Target, a Uma2 family endonuclease from Chloroflexota (possibly one domain of it): MTTVSNKLMTAEELLKLPKGDGRRFELIRGVLIEKMPGGDPHSEAVVRTGTVLTVFSDDYDYGDVRSGEPGYRLDRDPDTVRAPDVAWFAPGRLIRGRPGFPELAPDLAVEVKSPGNSWPEVRTKAAMWLNYGSQQVWVADPPTATITIFRLNTAPVTLGEDDILDGGDLLPGFSTPVWRLFRRRR

Starting binder, a nanobody: QVQLQESGGGLVQPGGSLRLSCAASGSTGRFSIMGWYRQAPGKQREQVATIDLFGDIDYADSVKGRFTISRDNAKNTVYLQMNSLKPEDTAVYYCNARDEYEPGINFESWGQGTQVTVSS

Predicted structure:
């Protein structure tokens, strides 16, 4: 992750940056950050996780799923605009079809760990989402095929490939074997 | 802009107790790590204790078993309960709050410090 400018930027200025050139940006307290590509295993885990959540939300008519493009304005003056790899919002949290950056954190943020990120970095990013109002953060780690679940005031819990990821009270009725987020059945 | 306000320092006899508080103002729950550092005259500032949002705590060896750190995430406040105080605990105690959301992007604030003096 690399800073691009020593001048603080607003979310409005971020929104005006060219789309479609392959470069992706976030703001952390007004500092423009370029996101690095995640690679193939990262991409597969993002799509698979988004898929199981989308199927759940559609089948149960419960909540909304977004991938990591729209960004969310978490704070102002200076502005913080970040996007998780996958976001899930409880019913009624999003206003559908509005342009710009929604001004809330998702109820569930999913981050897929890249090889270039250390666990302390990922733990800190999970804390950030919880600080801004997420109820849970899932961190998927493709090399180990694990999901780590983060909540405030609770030690993180790591689920292995053969464990069941249960939605609990947040996603009632959601359930999937963890391996499904990383691969087909063997 | 974030400001850290410490309170609770003072003069105490060996074996006594003090409770330090540090409240962050001008922010809304954005600090993932909060903690206490101290600096005695002529020495470098050293970490005393840190706590993150998950309750993960790191104590300096010299204070383990005597000091307890806690935080109230809703109030952006960190506390240090100091028991069994010794003369070597005499120092200025500084509150620290930081976010390290990305490598090379650090947001860190320090309090002005509060004096703790342990003497008979």

The target site spans helical residues from R123 to Y132, strand residues including I28, V31, I33, R82 and F150, and loop residues such as R29 and R151 through A155. Numbering is sequential along each chain, not an antibody scheme. All structures and outcomes here come from computation, not binding measurements.

The starting nanobody has no reliably modelled pose. Each step is compared with the working design, the best so far. Replacements are always in the binder.

## Step 1

R30→W in CDR1 with F54→M in CDR2 is predicted to be harmless, without being an improvement. W30 lies against target N131 and hydrogen-bonds to it through the backbone, while M54 meets the hydrophobic target residues L130 and F150. There is no earlier pose to compare, and neither replacement is kept.

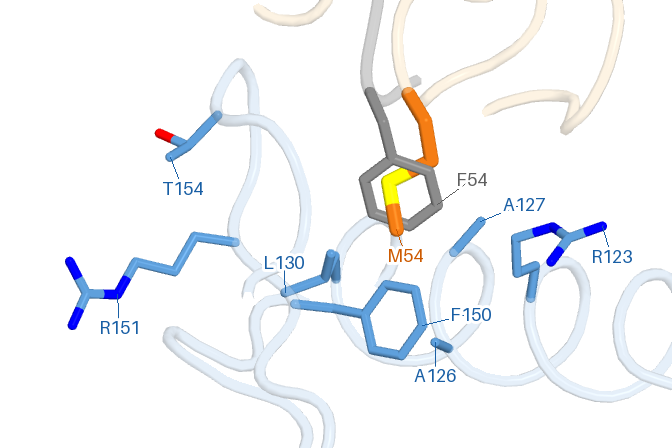
F54→M near target L130 and F150, with the old side chain gray, the new one orange and target residues blue. Only one of the repeated predictions is pictured each time, with dashes for its possible hydrogen bonds; only those that persist from model to model count as bonds in the text.

## Step 2

E102→W and I105→Y, both in CDR3, are expected to hurt. Neither version settles into a dependable pose, so contacts cannot say why. The starting sequence stays.

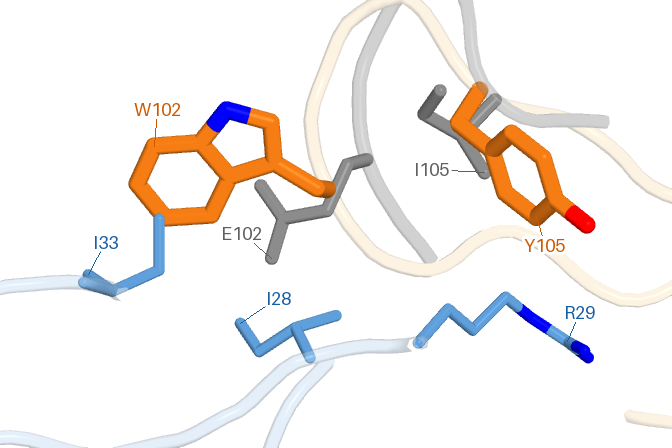
E102→W and I105→Y near target I28, R29 and I33, with the old binder laid onto the new pose.

## Step 3

With E102→G and P103→E, the nanobody is predicted to bind more tightly. A pose emerges in which E103 rests on target I28 and I33, while G102 only grazes target I28 and T124. Trading proline's ring for a flexible chain, beside a new glycine, may let CDR3 adapt to the surface. Both enter the working design.

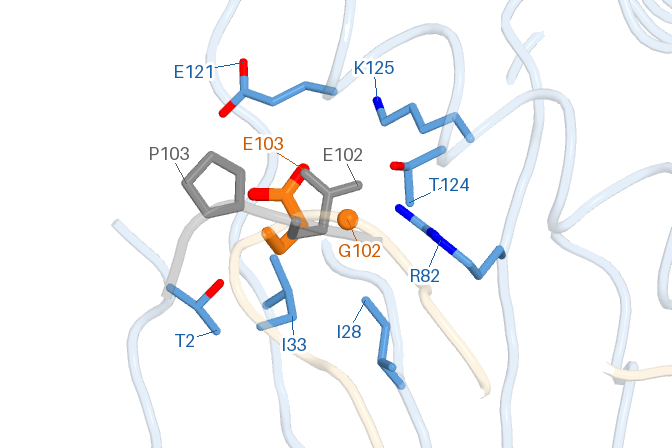
E102→G and P103→E near target I28, I33 and T124.

## Step 4

E103→L plus G104→N is predicted to be harmful. Binder E103 sits on target I28 and I33, and G104 has no lasting contact, but the variant loses its defined pose. Leucine would seem to suit two isoleucines, so the loop may need glutamate's polarity or glycine's backbone freedom. The pair is dropped.

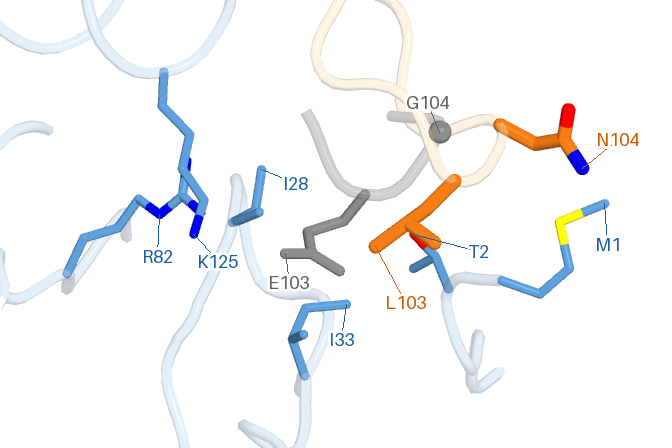
E103→L and G104→N near target I28 and I33, with the variant laid onto the earlier pose.

## Step 5

The modelled interaction gets stronger with G29→R and S32→E in CDR1. Both old residues merely brush the helix. Now binder R29 lies against target Y132, despite the like charge of the target's own R29 nearby, and E32 hydrogen-bonds to target T124 and rests on A127. Longer side chains probably bridge a gap.

Binder R30 also gains contact with target L152, and binder I105 with target R29, though binder R30 and F54 each lose a backbone hydrogen bond. Both replacements are kept.

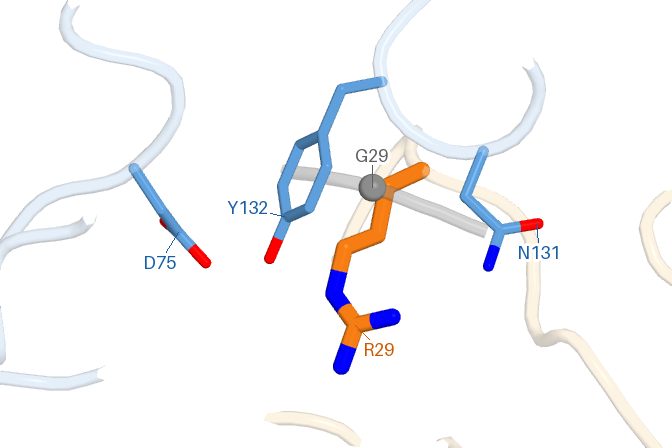
G29→R near target D75, N131 and Y132.

## Step 6

F54→Y with Y101→D is predicted to be severely damaging. In the working design, F54 nestles among target R123, A127, L130, F150 and R151, while Y101 covers target I28, R29, M128 and Y132 and hydrogen-bonds to the last. The variant has no reliable pose and is discarded. Aspartate may be costly on that partly hydrophobic patch, but this step cannot separate the two changes.

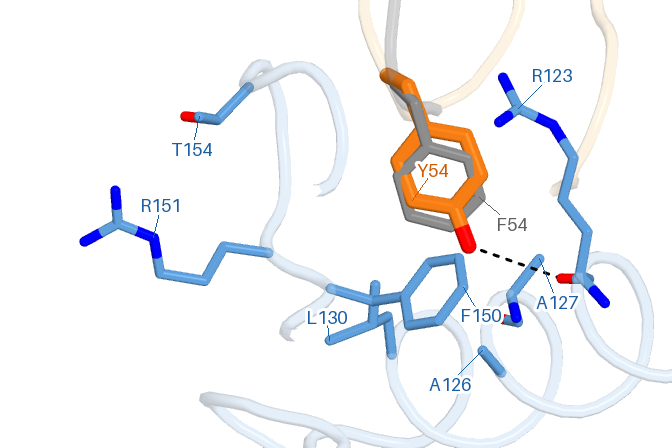
F54→Y near target R123, L130 and F150.

## Step 7

R29→I and E100→S together are expected to hurt. I29 gives up arginine's contact with target Y132 and only skims N131, while position 100 grazes target T124 either way. Binder R30 also leaves target L152. A displaced CDR1 seems the likelier cause, and the working design stands.

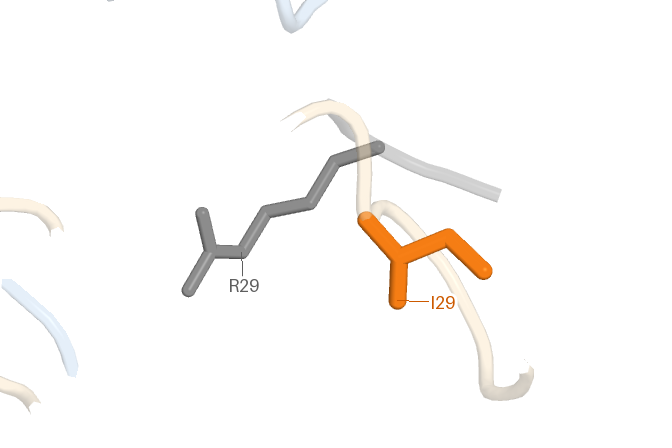
R29→I, with the old binder laid onto the new pose and no target residue close enough to draw.

## Step 8

F54→Y, this time with F107→W, is predicted to be helpful. Y54 keeps most of phenylalanine's packing and adds hydrogen bonds to the backbones of target A127 and T154, the latter through its own backbone. W107 leans on target R29, as F107 does.

Tyrosine plausibly suits a hydrophobic patch edged with polar backbone groups, although tryptophan may contribute too. The result also casts suspicion on D101 in step 6. Both replacements carry forward.

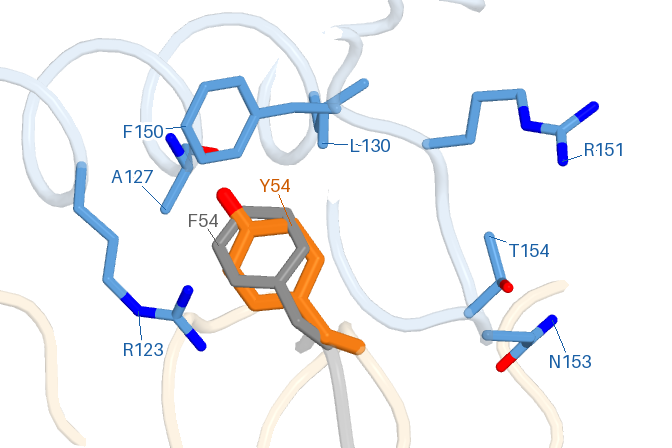
F54→Y near target A127, L130, F150 and T154.

## Step 9

With R30→D and E32→N, the design is predicted to bind much more weakly. Binder R30 hydrogen-bonds to the backbones of target L130 and N131 and reaches L152, whereas D30 retains only a backbone hydrogen bond to N131. N32 makes glancing contact where E32 rests on target A127. The shorter side chains appear to lack the reach, and neither is kept.

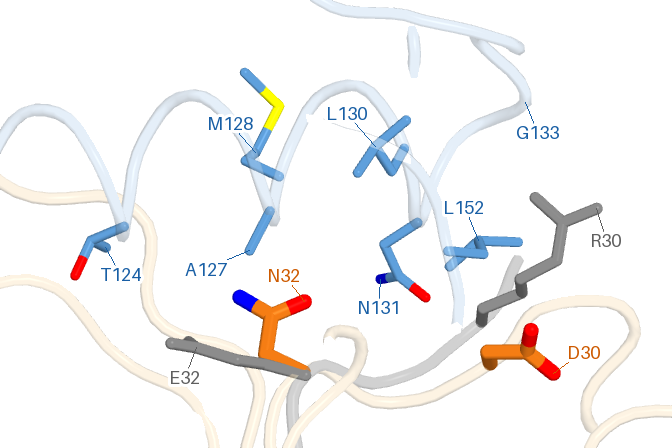
R30→D and E32→N near target A127, L130, N131 and L152.

## Step 10

Y101→V and I105→R are expected to hurt badly. No dependable pose remains, where Y101 had its broad contacts and I105 sat on target I28, R29 and V31. Arginine at 105 could be a poor match for hydrophobic residues beside another positive charge, though valine's share is unknown. Both are dropped.

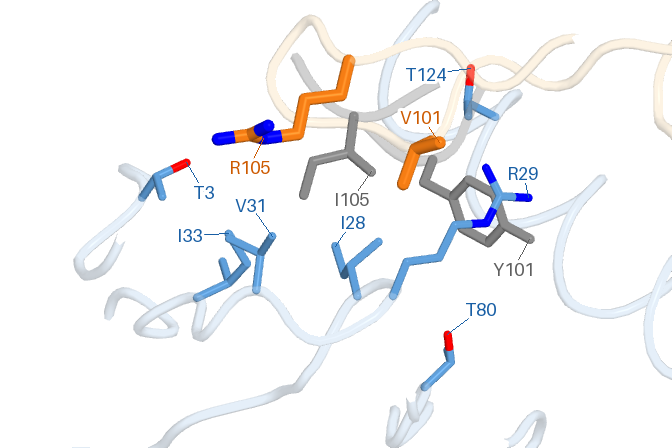
Y101→V and I105→R near target I28, R29 and V31.

## Step 11

The modelled interaction gets far weaker with D52→E and L53→S in CDR2. Binder D52 forms a salt bridge with target R123, but E52 finds no steady partner despite carrying the same charge. L53 packs against target A127, L130 and L152 and pairs backbones with N153, whereas S53 hardly reaches the surface. Both the placement of the charge and the hydrophobic bulk may matter, and the working design stays.

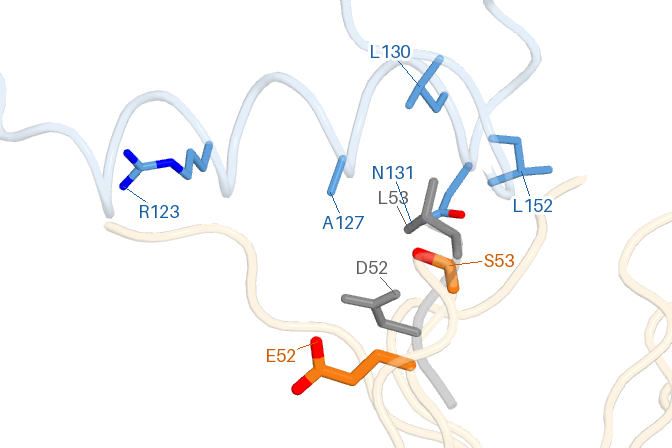
D52→E and L53→S near target R123, L130 and L152.

## Step 12

L53→Q with I105→F is predicted to be very harmful. Both old aliphatic side chains occupy largely hydrophobic patches, and the variant has no settled pose. Glutamine may be too polar for target L130 and L152, or phenylalanine the wrong shape for target I28 and V31. Neither is adopted.

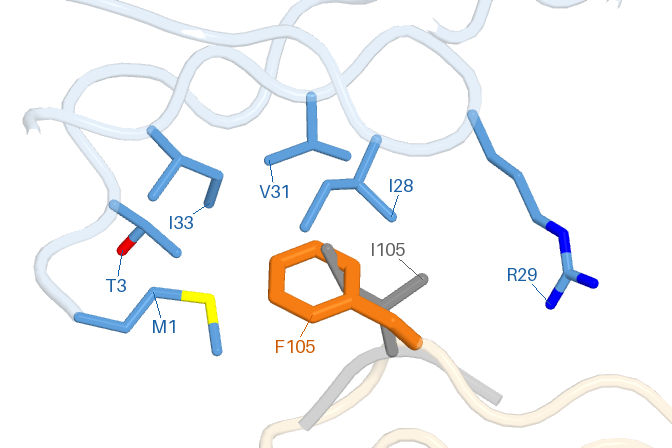
I105→F near target I28, R29 and V31.

## Step 13

R29→G, E32→G, Y101→F and W107→F are together predicted to be strongly damaging. The glycines give up binder R29's packing on target Y132 and its salt bridge to target D75, along with E32's contact with target A127. F101 loses the hydrogen bond to target Y132 but keeps its packing, and F107 still meets target R29. The largest visible losses are in CDR1, which suggests the glycines cost most. The set is discarded.

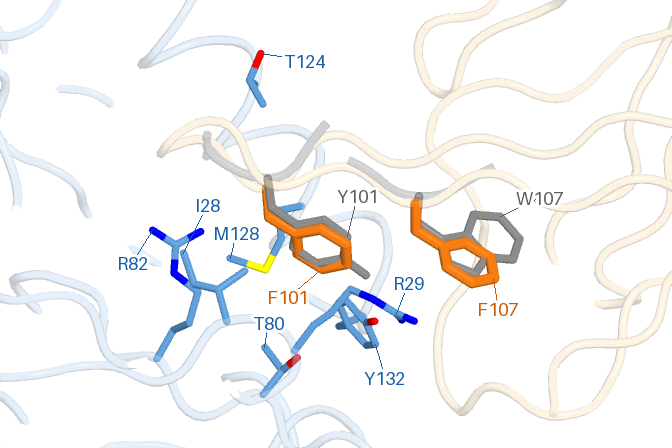
Y101→F and W107→F near target I28, R29, M128 and Y132.

## Step 14

T28→S, Y101→A, G102→E and N106→E are predicted to be advantageous as a group. A101 surrenders tyrosine's extensive contacts and just grazes target T124. However, E102, the starting residue restored, forms a salt bridge with target R82 and rests on T124, which glycine only brushes. Position 28 has no steady contact either way, and E106 gains a faint one with target R29.

Binder E32 also regains its hydrogen bond to target T124, and Y54 adds one to the backbone of target R123. These polar contacts may offset the lost ring, which is evidently dispensable in this combination. All four are kept.

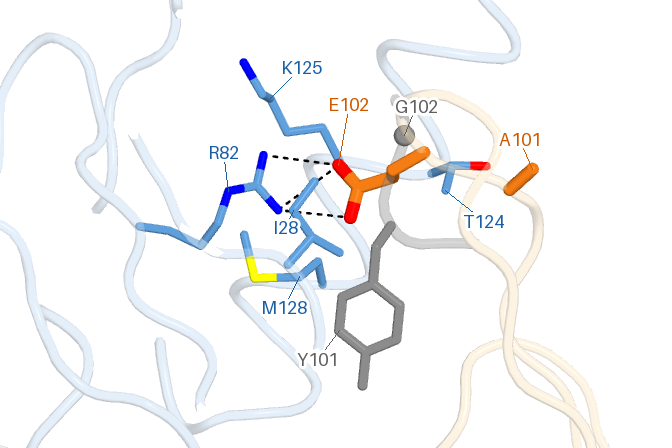
Y101→A and G102→E near target R82, T124 and M128, with the old binder laid onto the new pose.

## Step 15

R29→F and R30→L make the modelled interaction much weaker. F29 still meets target Y132 and adds contact with target R29 and N131. L30, though, loses arginine's hydrogen bond to the target L130 backbone and its packing on N131 and L152. As in step 9, losing binder R30 is a plausible cause, and the pair is dropped.

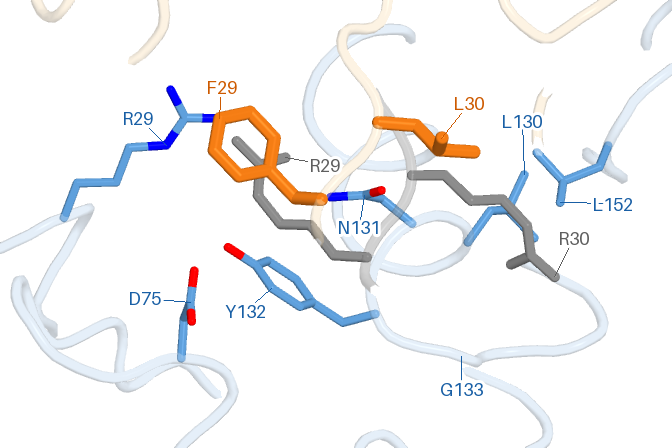
R29→F and R30→L near target L130, N131, Y132 and L152.

## Step 16

L53→Y with Y54→Q is expected to hurt greatly. The original pair covers target A127, L130, F150 and L152 and bonds to the backbones of N153 and T154, but the variant has no reliable pose. Tyrosine may crowd position 53, while glutamine offers less hydrophobic surface at 54. Neither is kept.

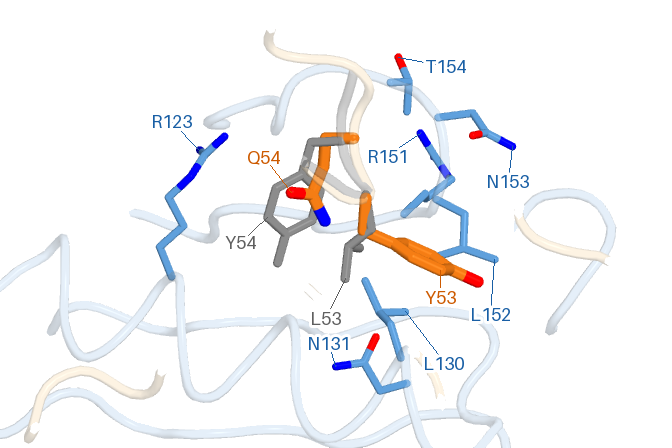
L53→Y and Y54→Q near target L130, L152 and T154, with the variant laid onto the earlier pose.

## What the predictions favor

The best design comes from step 14. It has a confidently modelled interface and is predicted to bind far more tightly than the start.

Final sequence: QVQLQESGGGLVQPGGSLRLSCAASGSSRRFEIMGWYRQAPGKQREQVATIDLYGDIDYADSVKGRFTISRDNAKNTVYLQMNSLKPEDTAVYYCNARDEAEEGIEWESWGQGTQVTVSS

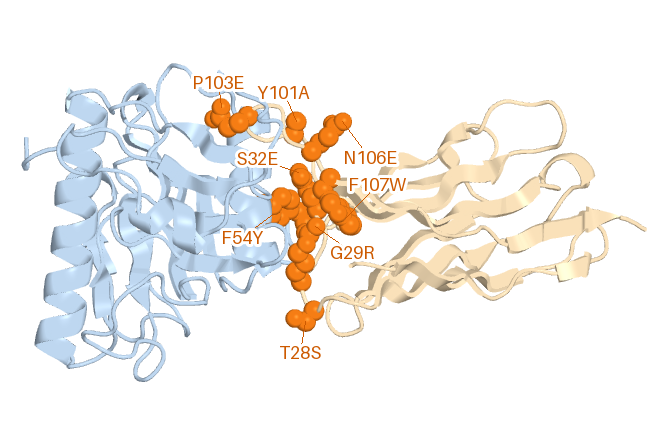
The final complex, with the target pale blue, the binder pale orange and side chains that differ from the start as orange spheres.

Because replacements come in groups, preferences at single positions are inferences. In CDR2, the predictions favor leucine at 53 and tyrosine at 54 over target L130, F150 and L152, with binder D52 and D56 pairing with target R123. In CDR1, they favor long side chains: R29 on target Y132, R30 at the end of the helix and E32 at target T124.

In CDR3, they favor acids facing the target's arginines, with D99 at R29 and E102 at R82. Binder E103 and I105 cover the patch around target I28 and I33, and W107 rests on target R29. Position 101 can be small when accompanied by E102.

The predictions argue against shortening the side chains at 29, 30 and 32, lengthening D52, making 53 polar or bulkier, putting aspartate at 101, and placing arginine or an aromatic ring at 105.